# Fitting a nanobody to a charged and oily surface

How does a binder cover a surface where charged and oily side chains sit side by side? Burying oily groups is usually favorable, but a charge taken out of water needs a new partner. Our target, a DUF424 family protein from Archaea, poses this problem across a helix, neighboring strands and their loops. The binder is a nanobody of 117 residues.

Target sequence: MSKQKEMYIKEHNLDSGLMVAVCDTELVGKCFVDGELKLEITEGFYKGEEVTEREVIASLKLATIANLVGKRAIKCAVDNNFIADANVIFVDGVPHAQMVKF

Starting nanobody: QVQLQESGGGLVQAGGSLRLSCKASGISISTFSMTWYRQAPGKERELVALIRTSGSTQTVDSVKGRFTISRDNVQNTVYLEMNNLKPEDTAVYYCNADSVTSDDQYWGQGTQVTVSS

Structure prediction before any mutation:
């Protein structure tokens, strides 16, 4: 069995550096609401190229900023020390975090 | 046996250009995500550029606009075009192949790039 491409990655070039948006594939186009919190997973921001976990890790090593949404994206980033557990927020059970390198 | 062989390194003056090559044998790179790393003396190895099987690329901010990664699946070779070289680009450059279909990963032995002022 080959590896699975289960996440999207989309690059955004900012003045401050490269930002990547990483999202579990099934979340694109959905909106989650939890009280006053709203998490909208737009195609314009998140729907890029389908990638494997190792491709996400390589991209996070290169990125200055990352926006991560979904259980697989967040687990990947936490397990590889790109973000701390404490920085993860949940909206309707959906985890979200931002990585910023100095 | 799988081998990645880097070439094209050398001594160049600041502002100059070099083209690194990484020729693979024993695999077809068409199913591999390919990366260039570099390691300067006394520093940790750092990722410089990647190119996915789709052809999409990323580069580290410090070389953005100066380095371009490319692949030729027919020649089974990955390239790093390095322009406007600076002394801080001095390092051993390594090629890495990371399979998108299996757990296989391969490294080359590296090629030295030295940029003098």
């Amino acid at each position: 069995m080959s590896k699975q491409k289960e996440m999207y990655i989309k690059e955004h070039n900012l003045d401050s550096g490269l930002m990547v948006a990483v999202c579990d594939t099934e979340l694109v186009g959905k909106c989650f609401v939890d009280g006053e919190l709203k998490l909208e997973i737009t195609e314009g921001f998140y729907k890029g190229e389908e990638v494997t976990e190792r491709e996400v890790i390589a991209s996070l090593k290169l990125a200055t900023i990352a926006n991560l949404v979904g259980k697989r994206a967040i687990k990947c980033a936490v397990d590889n020390n790109f973000i701390a557990d404490a920085n993860v927020i949940f909206v309707d059970g959906v985890p979200h975090a931002q990585m910023v390198k100095f | 046996q799988v081998q990645l062989q880097e070439s094209g390194g050398g001594l160049v003056q600041a502002g100059g250009s070099l083209r690194l090559s990484c020729k693979a044998s024993g695999i077809s790179i068409s199913t591999f995500s390919m990366t260039w790393y570099r390691q300067a003396p006394g520093k940790e190895r750092e990722l410089v550029a990647l190119i996915r099987t789709s052809g999409s690329t990323q580069t580290v901010d410090s070389v953005k606009g100066r380095f371009t990664i490319s692949r030729d699946n027919v020649q089974n070779t990955v390239y790093l075009e390095m322009n406007n070289l600076k002394p801080e680009d001095t390092a051993v450059y390594y090629c890495n192949a990371d399979s998108v279909t299996s757990d296989d990963q391969y490294w080359g032995q590296g090629t030295q790039v030295t940029v003098s002022s």

Every structure and binding effect here is predicted by computer, and none is measured. Numbering runs sequentially along each chain, without an antibody scheme. Each variant is made from the best design so far and compared with it, beginning with the starting nanobody.

## 1. Position 50

Is changing leucine 50 to glycine expected to keep, gain or lose binding? It is likely to lose a great deal.

The binder's Leu50, in the CDR2 loop, rests against Ala58 and Leu62 of the target's helix. The variant has no reliable docking position. Glycine probably leaves a gap and loosens the backbone, so Leu50 stays.

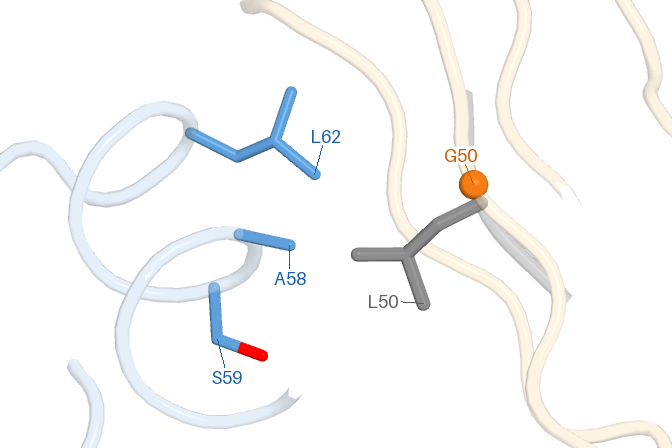
Leucine 50 to glycine near Ala58, Ser59 and Leu62, with the old side chain in gray, the new in orange and target residues in blue. These views use one predicted model apiece and draw its polar contacts as dashes; the description keeps to bonds found in a majority of the models.

## 2. Position 52

Might changing arginine 52 to leucine weaken binding? Yes, much poorer binding is expected.

This CDR2 arginine forms salt bridges with the target's Glu11 and Glu49, lies against Val51 and hydrogen-bonds to Ser59. With leucine, the complex cannot be modelled confidently. The shorter side chain plausibly gives up those polar bonds without adding enough packing in return, and Arg52 remains.

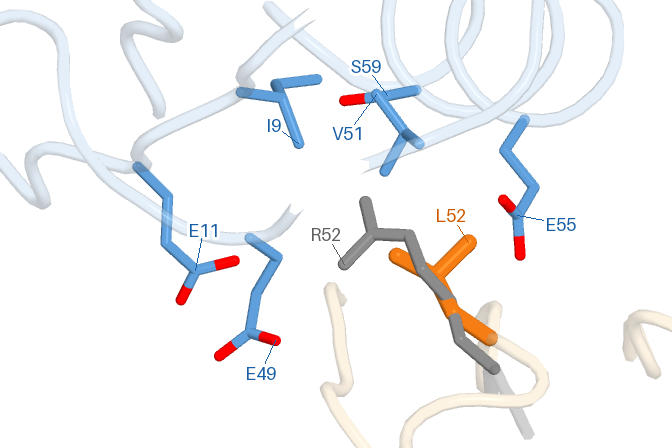
Arginine 52 to leucine, with the target's Glu11, Glu49, Val51 and Ser59.

## 3. Position 100

What is the verdict on valine 100 to isoleucine? It is predicted to be neutral.

Val100, in CDR3, only grazes the target's Lys3, Thr52 and Glu55. Isoleucine brushes those and Lys5. An extra carbon apparently buys little where contact is so light, and valine is kept.

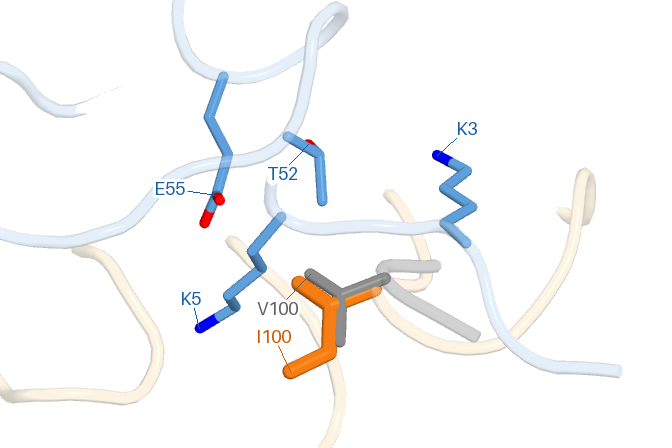
Valine 100 to isoleucine, with the target's Lys3, Lys5, Thr52 and Glu55.

## 4. Position 56

Should serine 56 to arginine keep, gain or lose binding? It is likely to gain.

Ser56, in CDR2, hydrogen-bonds to the target's Glu49, whereas arginine only skims Glu11 and Glu49. Nearby, the binder's Gln58 gains a hydrogen bond to the backbone of the target's Ser59, while Arg52 loses its bond to that serine. These contacts hardly explain the gain, though a positive charge near two glutamates may help. Arg56 is carried forward.

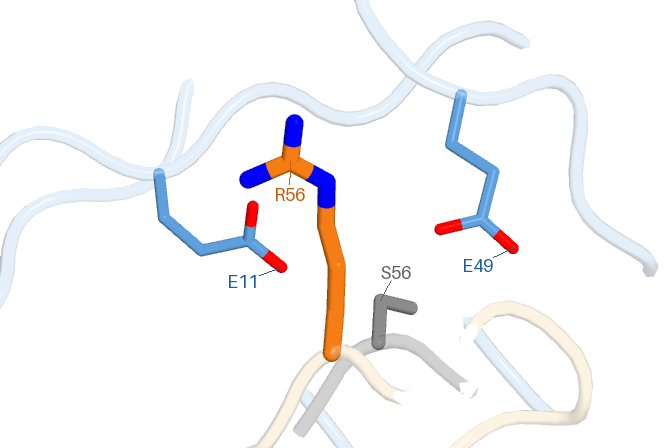
Serine 56 to arginine, with the target's Glu11 and Glu49.

## 5. Positions 98 and 102

Might aspartate 98 to serine, together with serine 102 to threonine, bind more poorly? Yes, the predicted loss is large.

In CDR3, Asp98 forms salt bridges with the target's Lys3 and Arg54, and Ser102 makes a backbone hydrogen bond to Lys3. The variant finds no convincing fit. Losing the negative charge is a plausible cause, but this pair cannot separate the two effects. Neither change is kept.

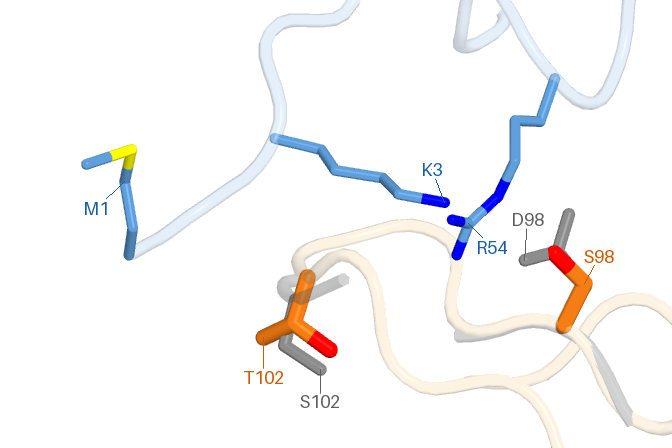
Aspartate 98 to serine and serine 102 to threonine, laid onto the earlier design's pose near the target's Met1, Lys3 and Arg54.

## 6. Position 33

How does serine 33 to tyrosine fare? It is predicted to be strongly detrimental.

Ser33, in CDR1, sits against Glu55 on the target's helix. With tyrosine, the binder's placement becomes uncertain. A bulky ring probably lacks room where a small serine already touches the target, so Ser33 stays.

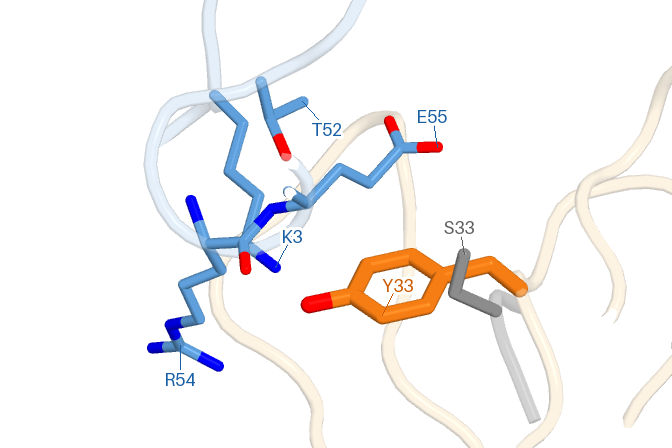
Serine 33 to tyrosine, with the target's Lys3, Thr52, Arg54 and Glu55.

## 7. Positions 56 and 102

Will arginine 56 to serine, with serine 102 to threonine, keep, gain or lose binding? A loss is predicted.

Ser56 regains its hydrogen bond to the target's Glu49, and Arg52 its bond to Ser59. Thr102 loses the backbone bond to the target's Lys3 and only brushes Lys3 and Arg54. The decline fits the earlier preference for Arg56, although threonine may contribute. Both changes are dropped.

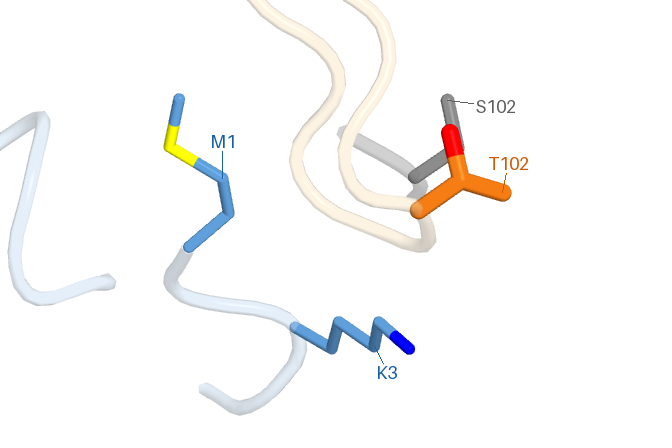
Serine 102 to threonine, with the target's Met1 and Lys3.

## 8. Positions 52 and 102

Might arginine 52 to leucine, with serine 102 to alanine, weaken binding? Yes, it should bind far more poorly.

Arg52 pairs with the target's Glu11 and Glu49 and presses against Val51 and Glu55, while Ser102 bonds through its backbone to Lys3. No dependable complex emerges for the variant. Leu52 alone was damaging in variant 2, so we learn little about alanine, and neither is retained.

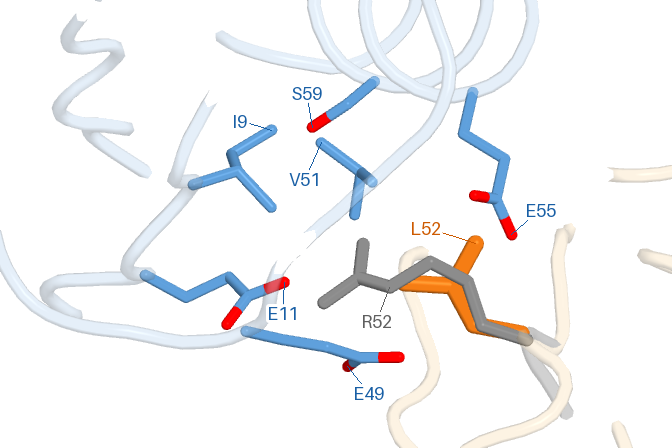
Arginine 52 to leucine, laid onto the earlier design's pose near the target's Glu11, Glu49, Val51 and Glu55.

## 9. Position 33

What is the verdict on serine 33 to asparagine? The prediction is strongly detrimental.

Ser33 touches the target's Glu55, but the asparagine variant cannot be placed with confidence. Asparagine is polar and much smaller than tyrosine, so this result suggests that even modest growth is hard to accommodate. Serine remains.

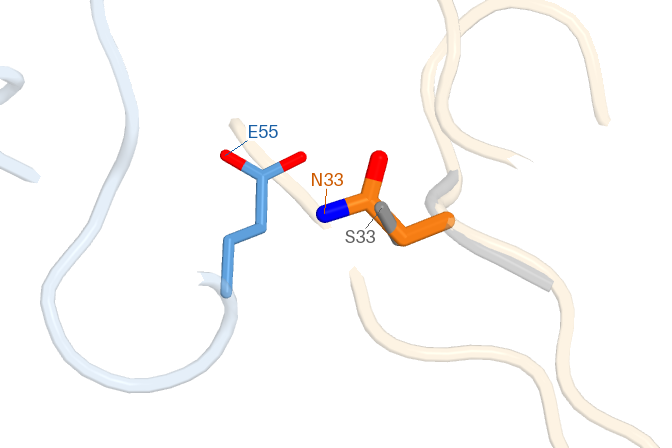
Serine 33 to asparagine, laid onto the earlier design's pose beside the target's Glu55.

## 10. Position 52

Is arginine 52 to phenylalanine expected to keep, gain or lose binding? It is likely to gain.

The salt bridges from position 52 to the target's Glu11 and Glu49 disappear. The ring keeps contact with Glu49, Val51 and Glu55 and also reaches Ile9. The binder's Ser54 adds a backbone hydrogen bond to Glu49, while Leu50 shifts from the target's Ala58 to Ser59 and Gln58 loses touch with Leu18.

A broad ring seems to fill this partly oily space well enough to repay the lost charge, which leucine apparently cannot. Phe52 joins Arg56 in the best design so far.

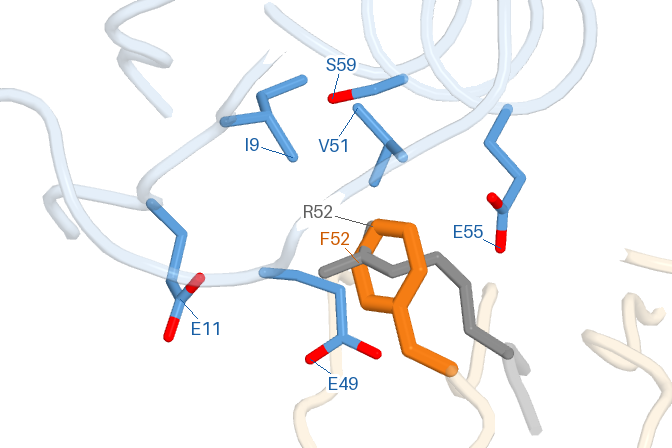
Arginine 52 to phenylalanine, with the target's Ile9, Glu11, Glu49, Val51 and Glu55.

## 11. Positions 33 and 99

Might serine 33 to lysine, with serine 99 to threonine, bind more poorly? Yes, a large loss is expected.

Ser33 meets the target's Glu55, and Ser99 in CDR3 makes a backbone hydrogen bond to Lys3. The variant has no trustworthy docking position. Lysine could in principle pair with Glu55, but crowding would fit the other results at 33. Threonine's share is unknown, and both serines stay.

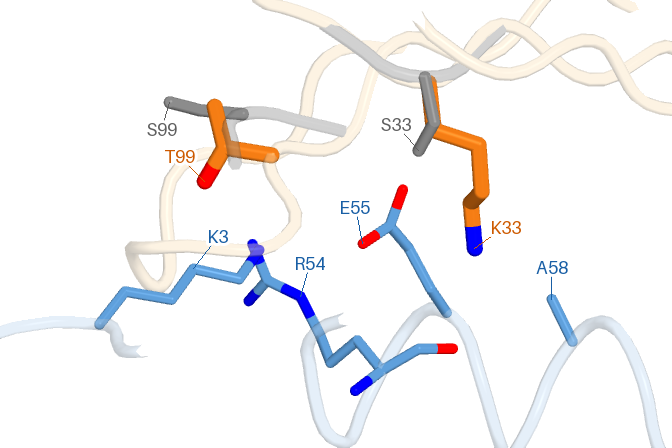
Serine 33 to lysine and serine 99 to threonine, laid onto the earlier design's pose near the target's Lys3, Arg54 and Glu55.

## 12. Position 58

How does glutamine 58 to serine fare? It is predicted to be strongly detrimental.

Gln58, in CDR2, lies against the target's Glu11 and hydrogen-bonds to Ser59. With serine, the binding arrangement is unresolved. Serine can also form hydrogen bonds, but is probably too short to fill this space. The change is dropped.

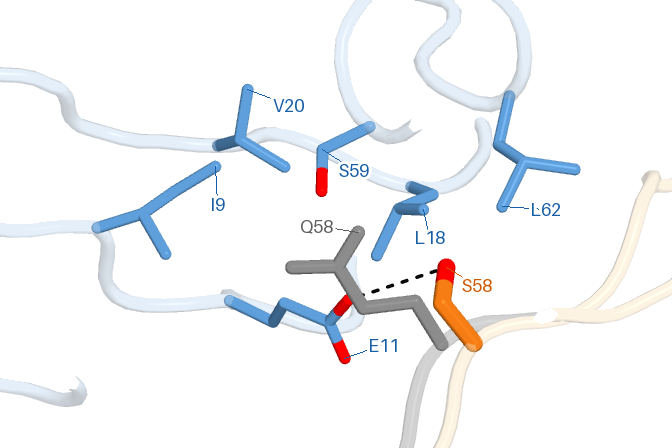
Glutamine 58 to serine, with the target's Glu11, Leu18, Val20, Ser59 and Leu62.

## 13. Position 56

Should arginine 56 to tyrosine keep, gain or lose binding? It is likely to lose heavily.

Arg56 now forms a salt bridge with the target's Glu11 and touches Gly48 and Glu49, despite lying near the positive Lys10. Tyrosine packs against both glutamates and hydrogen-bonds to Glu11's side chain and backbone. However, the binder's Phe52 loses contact with Glu49, and Ser54 loses its backbone bond there. The new bonds seem a poor exchange for the charge and those neighboring contacts, so Arg56 stays.

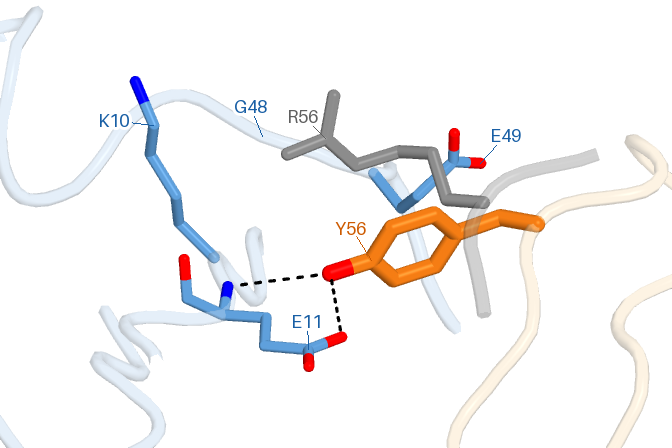
Arginine 56 to tyrosine, with the target's Lys10, Glu11, Gly48 and Glu49.

## 14. Positions 50 and 56

Might leucine 50 to phenylalanine, with arginine 56 to glycine, weaken binding? Yes, much poorer binding is expected.

Leu50 touches the target's Ser59 and Leu62, and Arg56 pairs with Glu11. The variant yields no credible arrangement. The ring may crowd the helix, and glycine cannot form the salt bridge, so either could be responsible. Neither is kept.

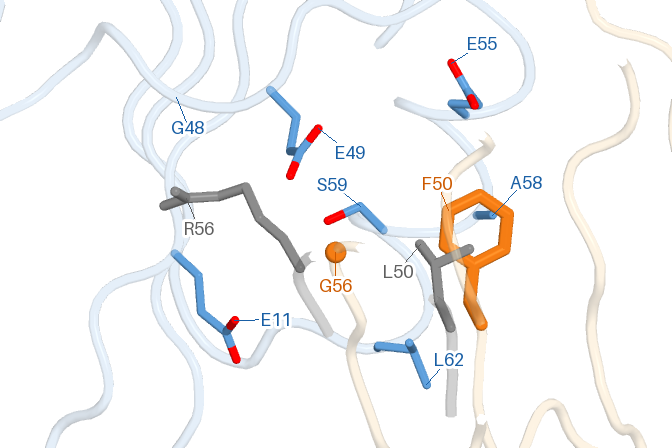
Leucine 50 to phenylalanine and arginine 56 to glycine, with the target's Glu11, Glu49, Ser59 and Leu62.

## 15. Position 98

What is the verdict on aspartate 98 to tryptophan? The prediction is strongly detrimental.

Tryptophan cannot reproduce Asp98's salt bridges to the target's Lys3 and Arg54, and the variant is not docked reliably. Bulk may matter, but the loss in variant 5, which has a small serine here, also points toward charge. Asp98 remains.

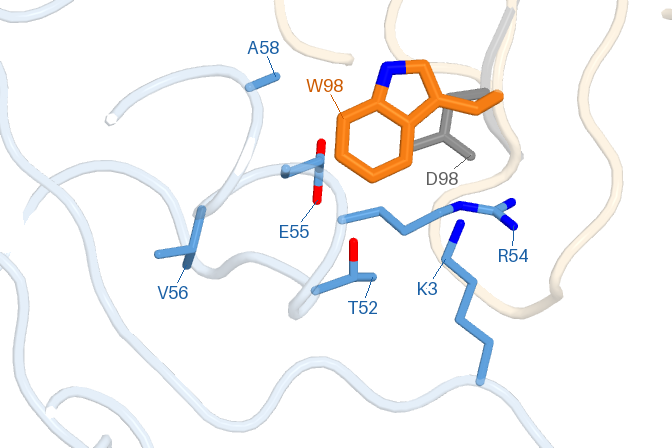
Aspartate 98 to tryptophan, laid onto the earlier design's pose near the target's Lys3, Arg54 and Glu55.

## 16. Positions 58 and 100

Will glutamine 58 to leucine, with valine 100 to threonine, keep, gain or lose binding? A gain is predicted.

Leu58 gives up glutamine's hydrogen bond to the target's Ser59 but nestles against Glu11, Leu18, Val20, Ser59 and Leu62. Thr100 touches the target's Lys5, as valine does in this design. The binder's Leu50 loses its contacts with Ser59 and Leu62.

Filling the oily patch between strands and helix is a plausible explanation, though neither change is tested alone. Both are carried forward.

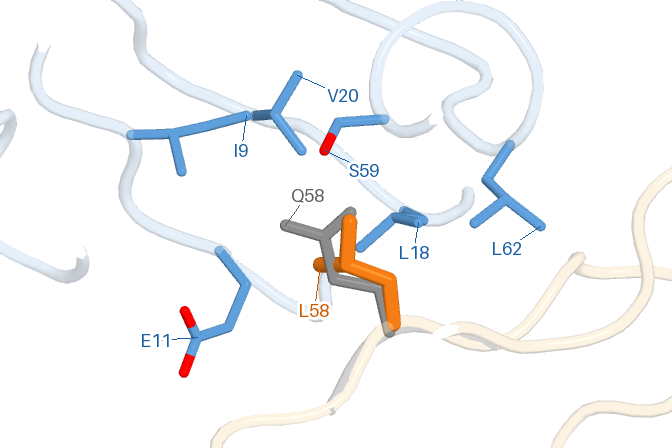
Glutamine 58 to leucine, with the target's Glu11, Leu18, Val20, Ser59 and Leu62.

## 17. Position 52

Might phenylalanine 52 to leucine bind more poorly? Yes, the predicted loss is large.

Leucine still touches the target's Glu49 and Glu55 but no longer reaches Ile9 or Val51. The binder's Ser54 also loses its backbone bond to Glu49. Since leucine fares badly against both arginine and phenylalanine, reach and shape appear to matter more than oiliness alone. Phe52 stays.

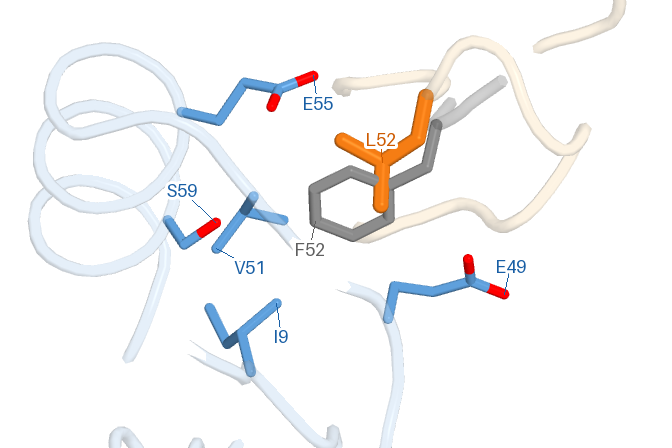
Phenylalanine 52 to leucine, with the target's Ile9, Glu49, Val51 and Glu55.

## 18. Position 103

How does aspartate 103 to glutamine fare? It is predicted to be neutral.

This CDR3 residue hydrogen-bonds to the target's Arg54 through its backbone, which may explain why the side chain can vary. Glutamine keeps that bond and adds contact with the target's Met1, while the binder's Arg56 sits close to the like-charged Lys10. With no clear gain, Asp103 is retained.

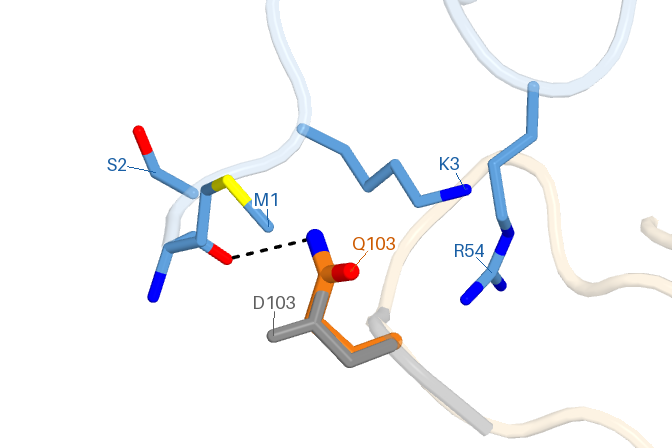
Aspartate 103 to glutamine, with the target's Met1, Ser2, Lys3 and Arg54.

## What the predictions favor

The best design overall is variant 16, which carries arginine 52 to phenylalanine, serine 56 to arginine, glutamine 58 to leucine and valine 100 to threonine. It is predicted to bind far better than the starting nanobody, with a confidently modelled interface.

Final nanobody: QVQLQESGGGLVQAGGSLRLSCKASGISISTFSMTWYRQAPGKERELVALIFTSGRTLTVDSVKGRFTISRDNVQNTVYLEMNNLKPEDTAVYYCNADSTTSDDQYWGQGTQVTVSS

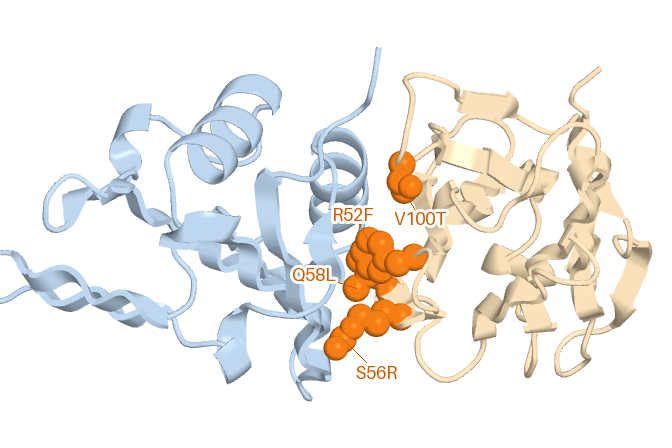
The whole final complex, with the target in pale blue, the binder in pale orange and side chains that differ from the start as orange spheres.

The predictions favor a CDR2 that fills the target's oily patches and matches the charges beside them. That means an aromatic ring at 52 reaching Ile9 and Val51, leucine at 58 against Leu18, Val20 and Leu62, and a positive side chain at 56 pairing with Glu11. The binder's Thr53 and Ser54 hydrogen-bond to the target's Glu49. The framework's Leu47, Asp61 and Lys64 also make contact, but are never varied.

In CDR3, the predictions favor a negative charge at 98, facing the target's Lys3 and Arg54, supported by backbone bonds from positions 99, 103 and 104. Positions 100 and 103 appear tolerant of the modest changes tried.

Position 33 seems to need a small side chain, and leucine remains the best-supported choice at 50, even without direct contact in the final model. The predictions argue against enlarging Ser33, removing the side chain at 50, placing leucine at 52, shrinking 58 to serine, or giving up the charges at 56 and 98.